A helical binder faces a mixed chemical problem on this DUF4912 domain-containing protein from Clostridia. The site is built largely from strands, with exposed nonpolar and aromatic side chains set among charged ones. The binder must cover the greasy patches without depriving nearby polar groups of partners.

Target sequence: MGAAENFKIHFELPRSYEENEIVLMVRNPFCLFAYWNLSTEVRYVISKHFNRDWESISLILRLYEIADSGVARCVREVGVAPESRKCYFDNLQPGRSYYASLGIKTPEGEVHQVLHSNRIVTPSIAGIPIWKRATVSAEEVSKEKYYGYEERLDFFSFS

Starting binder, 65 residues: MSLEEKLLEAIEQLDSERFYSLANEYIDEIAEADENGDPEIAFRKARILSRLLELYREKIKKNNQ

The structures and binding effects described here may be plausible, but all are computed and none is measured.

The starting binder, our initial running best, docks through its second and third helices. From helix 2, I27 and I30 lie against target F33, while D34 and E35 form salt bridges with target K86. From helix 3, F43 spreads across target V23, Y35 and W36, and A46, L49 and L53 meet target M25.

## Design 1: Positions 30, 40, 42 and 53

With I to Y at position 30, E to M at 40, A to L at 42 and L to M at 53, affinity will probably fall sharply. Binder I30 rests on target F33 and Y35, whereas tyrosine finds no lasting contact. Binder M53 keeps target M25 and V26 but loses I120. Although binder M40 reaches target Y17 and E18, the binder shifts, perhaps from added bulk, and its E35 loses the salt bridge to target K86.

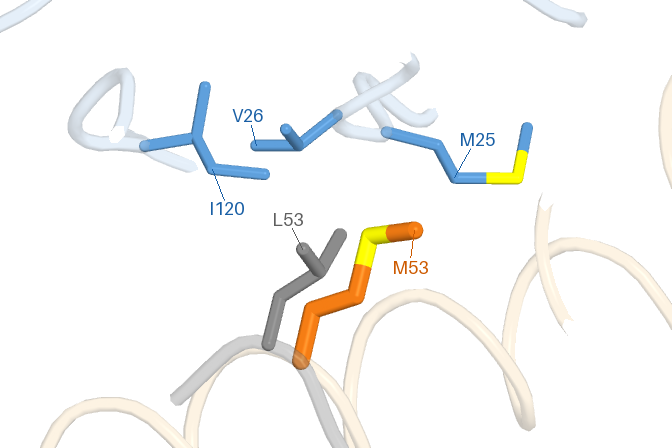
L to M at binder position 53 near target M25, V26 and I120, with the old side chain gray, the new one orange and target residues blue. Here and below, any dashes link polar atoms that lie close in one sampled model; the discussion ignores those that don't recur across predictions.

## Design 2: Positions 17 and 28

The variant with E to K at position 17 and D to N at 28 is predicted to engage the target more strongly than the running best. Binder E17 only grazes target P129, K132 and R133, and lysine makes no steady contact. Position 28 brushes target R27 before and after. The binder shifts, bringing its D34 closer against target K86 and its F43 onto target E19, but the mutated residues' own contacts do not explain the gain. Both mutations are carried forward.

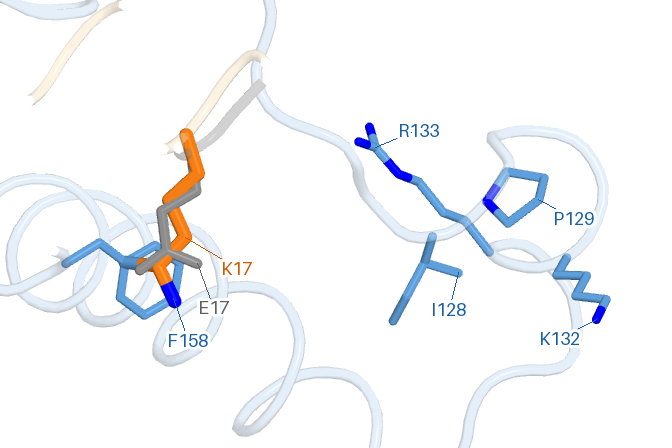
E to K at binder position 17, with target P129, K132 and R133.

## Design 3: Positions 21, 23, 30 and 43

For S to T at position 21, A to S at 23, I to Y at 30 and F to W at 43, predicted affinity is greatly diminished versus the running best. No reliable docking emerges. Binder S21 and A23 have little contact to lose, but I30 and F43 both lie against target Y35. Enlarging them may crowd that ring, although neither change is tested alone.

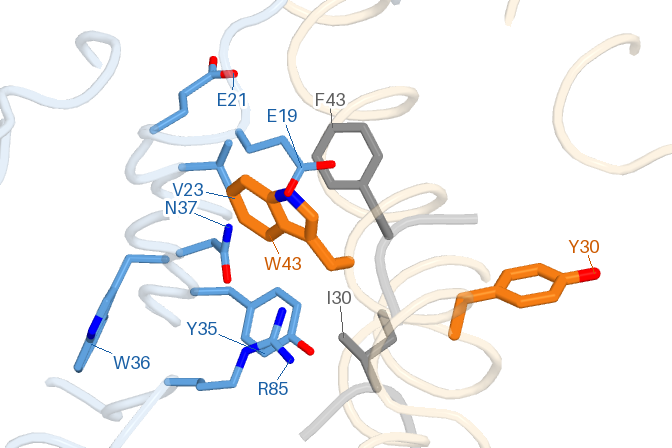
F to W at binder position 43 and I to Y at 30, around target V23, Y35 and W36.

## Design 4: Positions 42 and 46

If A to F at position 42 and A to Y at 46 are tested, the design should come out far behind the running best. Both binder alanines sit against target Y35. The new rings reach target V23 and M25, and binder Y46 hydrogen-bonds to the backbone of target S157, but in a different binding arrangement. Small side chains probably let helix 3 lie close to the strands.

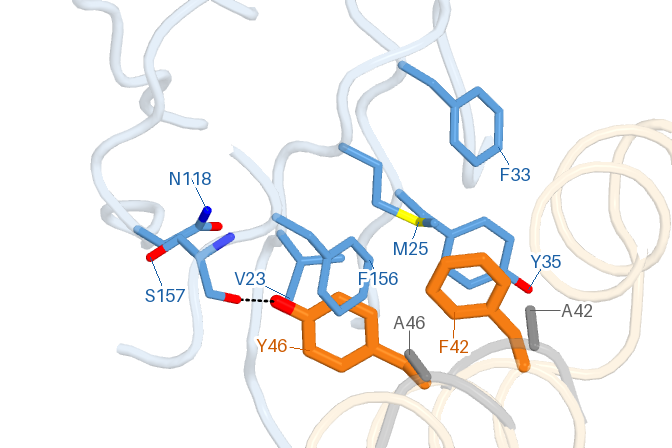
A to Y at binder position 46 and A to F at 42, with target V23, M25 and Y35 and the old binder overlaid on the new pose.

## Design 5: Positions 24, 27, 40 and 47

Following N to Q at position 24, I to E at 27, E to L at 40 and R to L at 47, the modelled complex is much less stable. Binder Q24 loses asparagine's hydrogen bond to target R27, and binder E27 gives up isoleucine's packing against target R27 and F33. The new leucines find contacts, but the binder docks differently. A carboxylate is plausibly a poor substitute for hydrocarbon beside an aromatic ring.

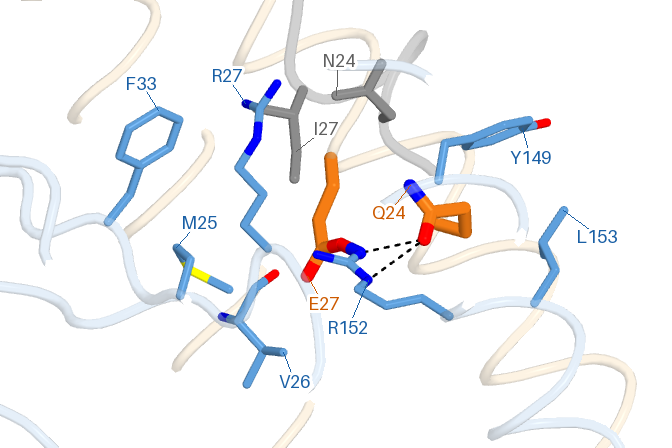
I to E at binder position 27 and N to Q at 24, near target V26, R27 and F33.

## Design 6: Positions 35 and 47

The variant with E to A at position 35 and R to Q at 47 looks, by prediction, neither better nor worse than the running best. Alanine abandons the salt bridge to target K86, while binder Q47 hydrogen-bonds to target E19 and E21, which arginine only skims. The effects may cancel, or both may be small because water competes for exposed polar groups. The running best stands.

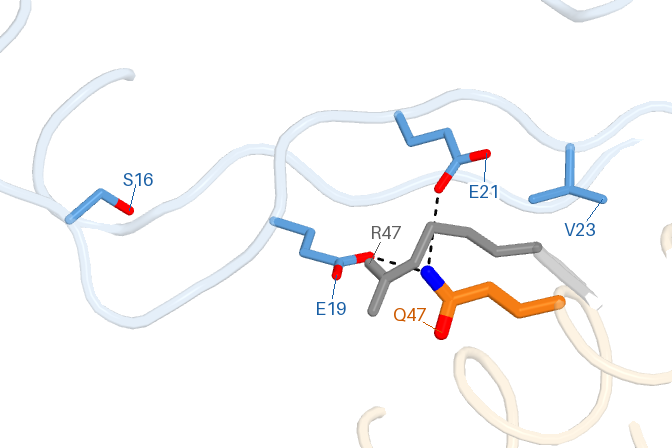
R to Q at binder position 47, beside target E19 and E21.

## Design 7: Positions 17, 27, 31 and 53

With K to V at position 17, I to E at 27, A to D at 31 and L to M at 53, affinity will probably drop steeply. The model cannot place this binder with confidence. Acids replace binder I27, which covers target F33, and binder A31, which touches target K86. The cost of stripping water from these charges may outweigh any attraction to basic neighbours.

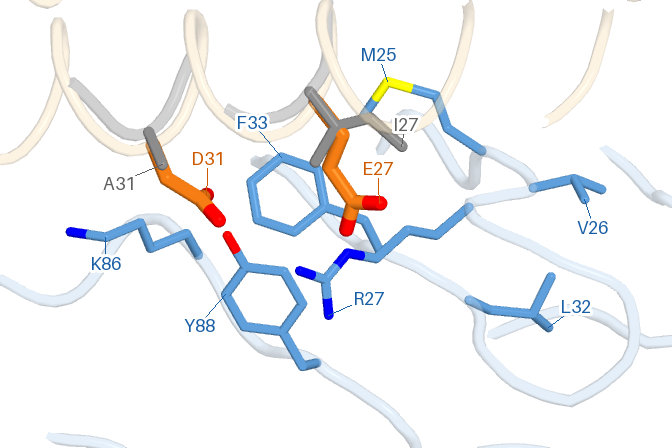
I to E at binder position 27 and A to D at 31, overlaid on the earlier pose near target R27, F33 and K86.

## Design 8: Positions 20, 21, 43 and 57

The variant with Y to D at position 20, S to L at 21, F to Q at 43 and R to Y at 57 is predicted to engage the target far less strongly than the running best. Binder D20 trades packing on target V26 and P123 for a salt bridge with target R27, and binder Y57 takes over the vacated surface. Binder Q43 leaves target V23, Y35 and W36. Removing both original rings may be what lets the binder settle differently.

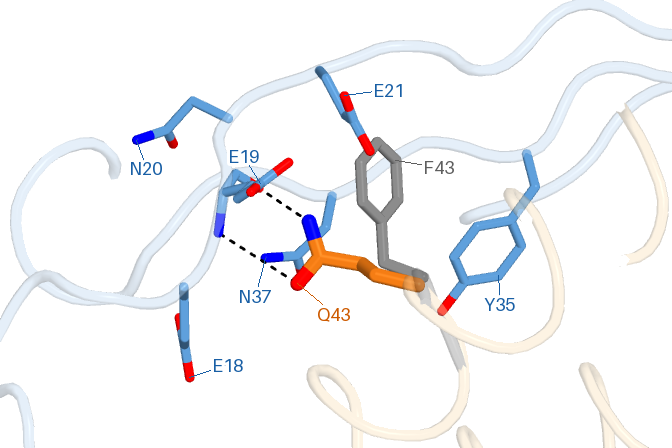
F to Q at binder position 43, with target E19, Y35 and N37 and the old binder overlaid on the new pose.

## Design 9: Positions 40 and 44

For E to G at position 40 and R to E at 44, predicted affinity is about unchanged from the running best. Neither position holds the target before or after, which probably explains why even a charge reversal is tolerated, despite a shift in pose. Neither mutation is kept.

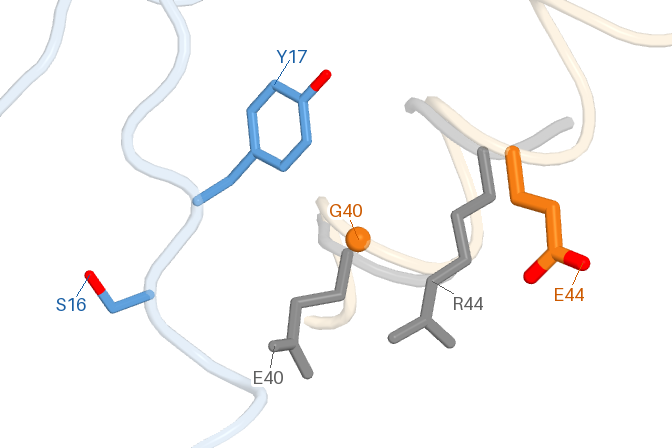
E to G at binder position 40 and R to E at 44, with target S16 and Y17.

## Design 10: Positions 21, 40, 49 and 57

If S to L at position 21, E to D at 40, L to E at 49 and R to Q at 57 are tested, the design should finish behind the running best. Binder D40 gains contact with target Y17, and binder Q57 hydrogen-bonds to the backbone of target V121. However, target M25 now meets an acid at binder position 49 and loses binder L53. Poorer nonpolar cover for this methionine is a plausible cause.

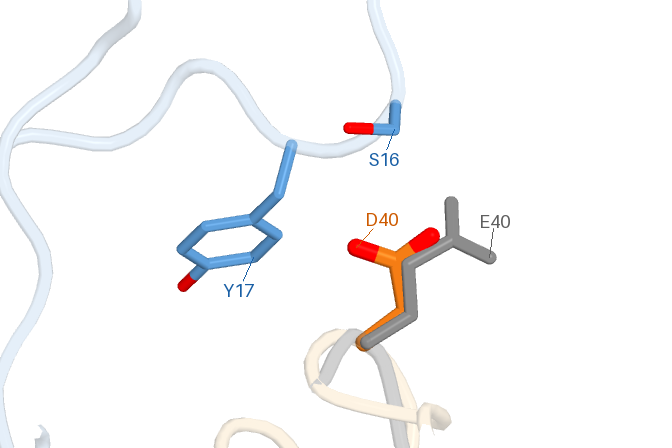
E to D at binder position 40, near target S16 and Y17, with the old binder overlaid on the new pose.

## Design 11: Positions 17, 27, 40 and 57

Following K to R at position 17, I to L at 27, E to K at 40 and R to V at 57, the computed complex is far less stable. Leucine meets target R27 and F33 just as isoleucine does, and the other positions make little contact. Yet the binder shifts, its N24 leaving target R27 and its I30 leaving target Y35. Branching at position 27 may matter, but the contacts leave so large a loss unexplained.

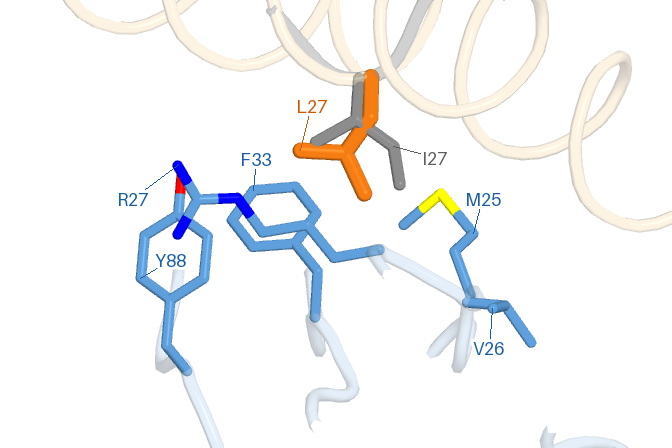
I to L at binder position 27, against target R27 and F33, with the old binder overlaid on the new pose.

## Design 12: Positions 23, 27, 53 and 57

The variant with A to V at position 23, I to T at 27, L to M at 53 and R to Y at 57 looks like a much worse binder than the running best in the model. Binder V23 and T27 both contact target R27, threonine adding a hydrogen bond, and binder Y57 bonds to the backbone of target V121. Meanwhile position 53 moves from target M25 to V26, and binder I30 and A46 lose target Y35. The new bonds apparently cannot repay the disturbed packing.

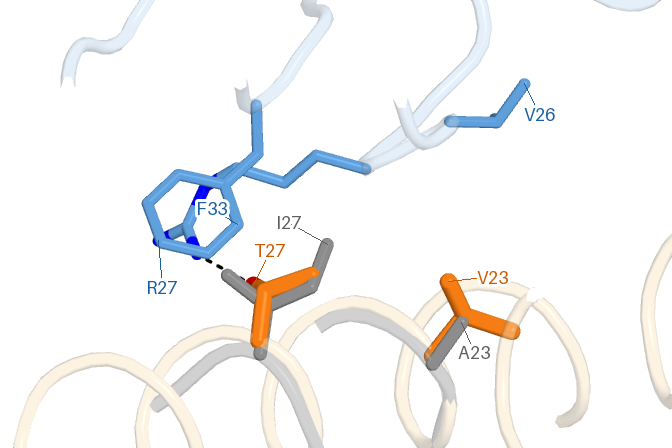
I to T at binder position 27 and A to V at 23, near target R27 and F33, with the old binder overlaid on the new pose.

## Design 13: Positions 34 and 49

With D to K at position 34 and L to D at 49, affinity will probably decrease greatly. No dependable complex is predicted. Binder D34 hydrogen-bonds to target Y35 and pairs with target K86, which a lysine would be expected to repel. Aspartate at 49 removes a nonpolar partner of target M25. Either change could be responsible.

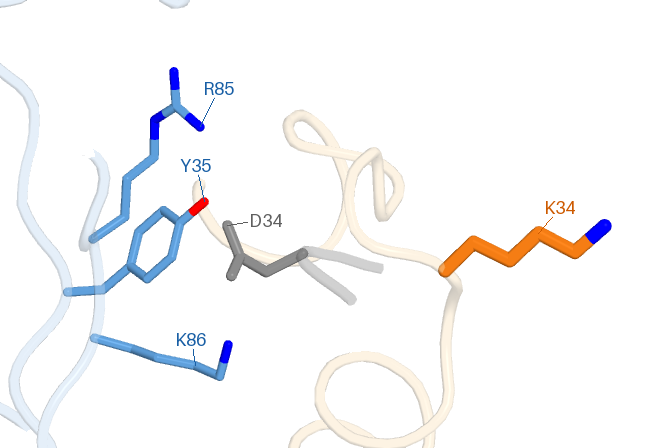
D to K at binder position 34, overlaid on the earlier pose near target Y35, R85 and K86.

## Design 14: Positions 16, 24, 39 and 53

The variant with S to K at position 16, N to A at 24, P to Y at 39 and L to Q at 53 is predicted to engage the target more strongly than the running best. Binder K16 hydrogen-bonds to target S124, where serine has no steady partner. Binder Q53 exchanges leucine's contact with target M25 for packing on V26 and a hydrogen bond to its backbone. Binder A24 still touches target R27, without a hydrogen bond, and binder Y39 meets target R85 as proline does. The new polar bonds may help, though none is isolated. All four mutations are carried forward.

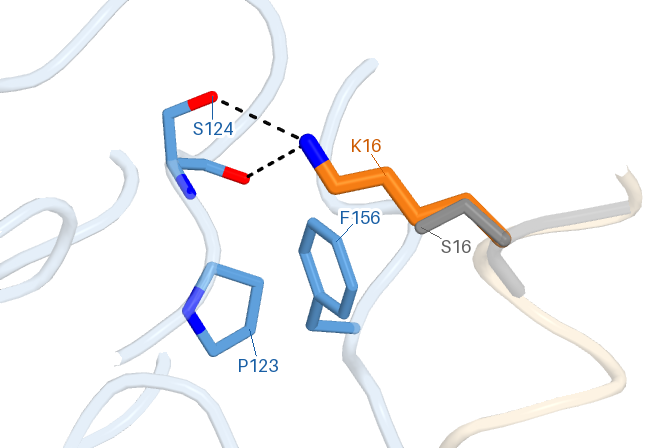
S to K at binder position 16, near target P123 and S124.

## Design 15: Positions 16 and 23

For K to R at position 16 and A to Y at 23, predicted affinity is sharply diminished versus the running best. Arginine keeps only the backbone bond to target S124. Binder Y23 presses on target V26 and R27, where alanine barely reaches V26. Binder Y20 then loses target V26, and binder N28 loses a hydrogen bond to target R27, suggesting that the ring pushes helix 2 out of place.

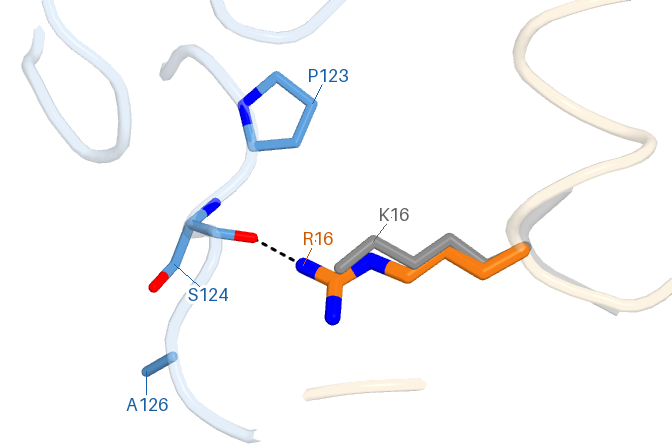
K to R at binder position 16, near target P123 and S124, with the old binder overlaid on the new pose.

## Design 16: Positions 16, 35, 39 and 53

If K to A at position 16, E to D at 35, Y to I at 39 and Q to N at 53 are tested, the design should come out level with the running best. Binder D35 still pairs with target K86, binder I39 meets target R85, and binder N53 preserves the backbone bond to target V26. Alanine forfeits the bonds to target S124, so they seem dispensable or are offset by gains elsewhere. The mutations are not retained.

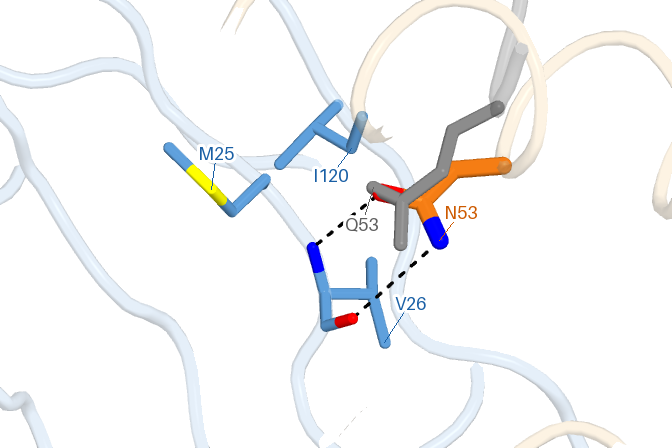
Q to N at binder position 53, with target M25, V26 and I120.

## Design 17: Positions 17, 43, 46 and 53

Following K to E at position 17, F to L at 43, A to S at 46 and Q to L at 53, the modelled complex is about equally stable. Binder L43 keeps only target Y35 from phenylalanine's broad footprint, while binder S46 still fits against target V23 and M25. Binder L53 trades the backbone bond for packing on target M25, V26 and I120, and binder E17 meets target I128. These gains may balance the losses, and the running best stays.

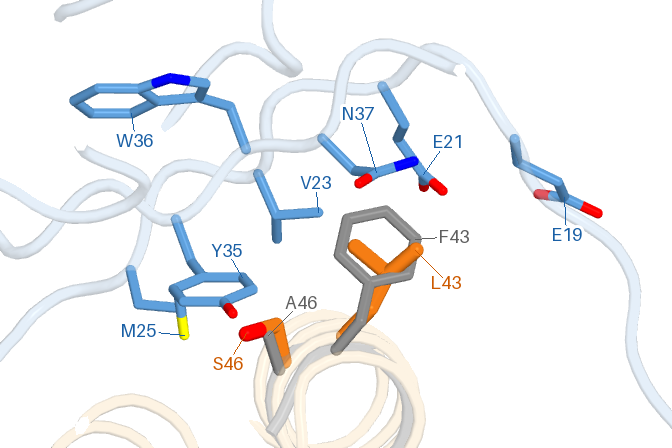
F to L at binder position 43 and A to S at 46, near target V23, M25 and Y35.

## What the target asks of a binder

The best design overall is design 14, which also carries the mutations of design 2. It is predicted to bind far better than the starting binder, with a confidently modelled interface.

Final sequence: MSLEEKLLEAIEQLDKKRFYSLAAEYINEIAEADENGDYEIAFRKARILSRLQELYREKIKKNNQ

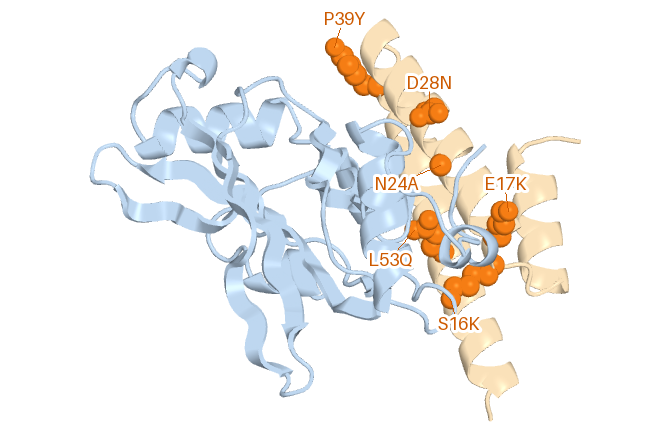
The final complex, with the target pale blue, the binder pale orange and side chains that differ from the start as orange spheres.

Because the mutations come in groups, these preferences are inferences. The predictions favor a close nonpolar fit over target V23, M25, F33 and Y35, supplied by binder I27, I30, L49 and phenylalanine or leucine at 43. They favor small side chains at binder positions 23, 42 and 46, with serine tolerated at 46.

Around this core, they favor keeping binder Y20 on target V26 and P123, and binder D34 beside target Y35 and K86. Binder position 53 can serve either through an amide that bonds to the backbone of target V26 or through leucine packing. Binder positions 16, 35, 39, 40, 44 and 47 appear more forgiving.

The predictions disfavor designs with aromatic bulk at binder positions 23, 30, 42 or 46, acids at 27 or 49, lysine at 34, or methionine at 53. Above all, they disfavor new contacts bought at the expense of the helices' close fit against the target's strands.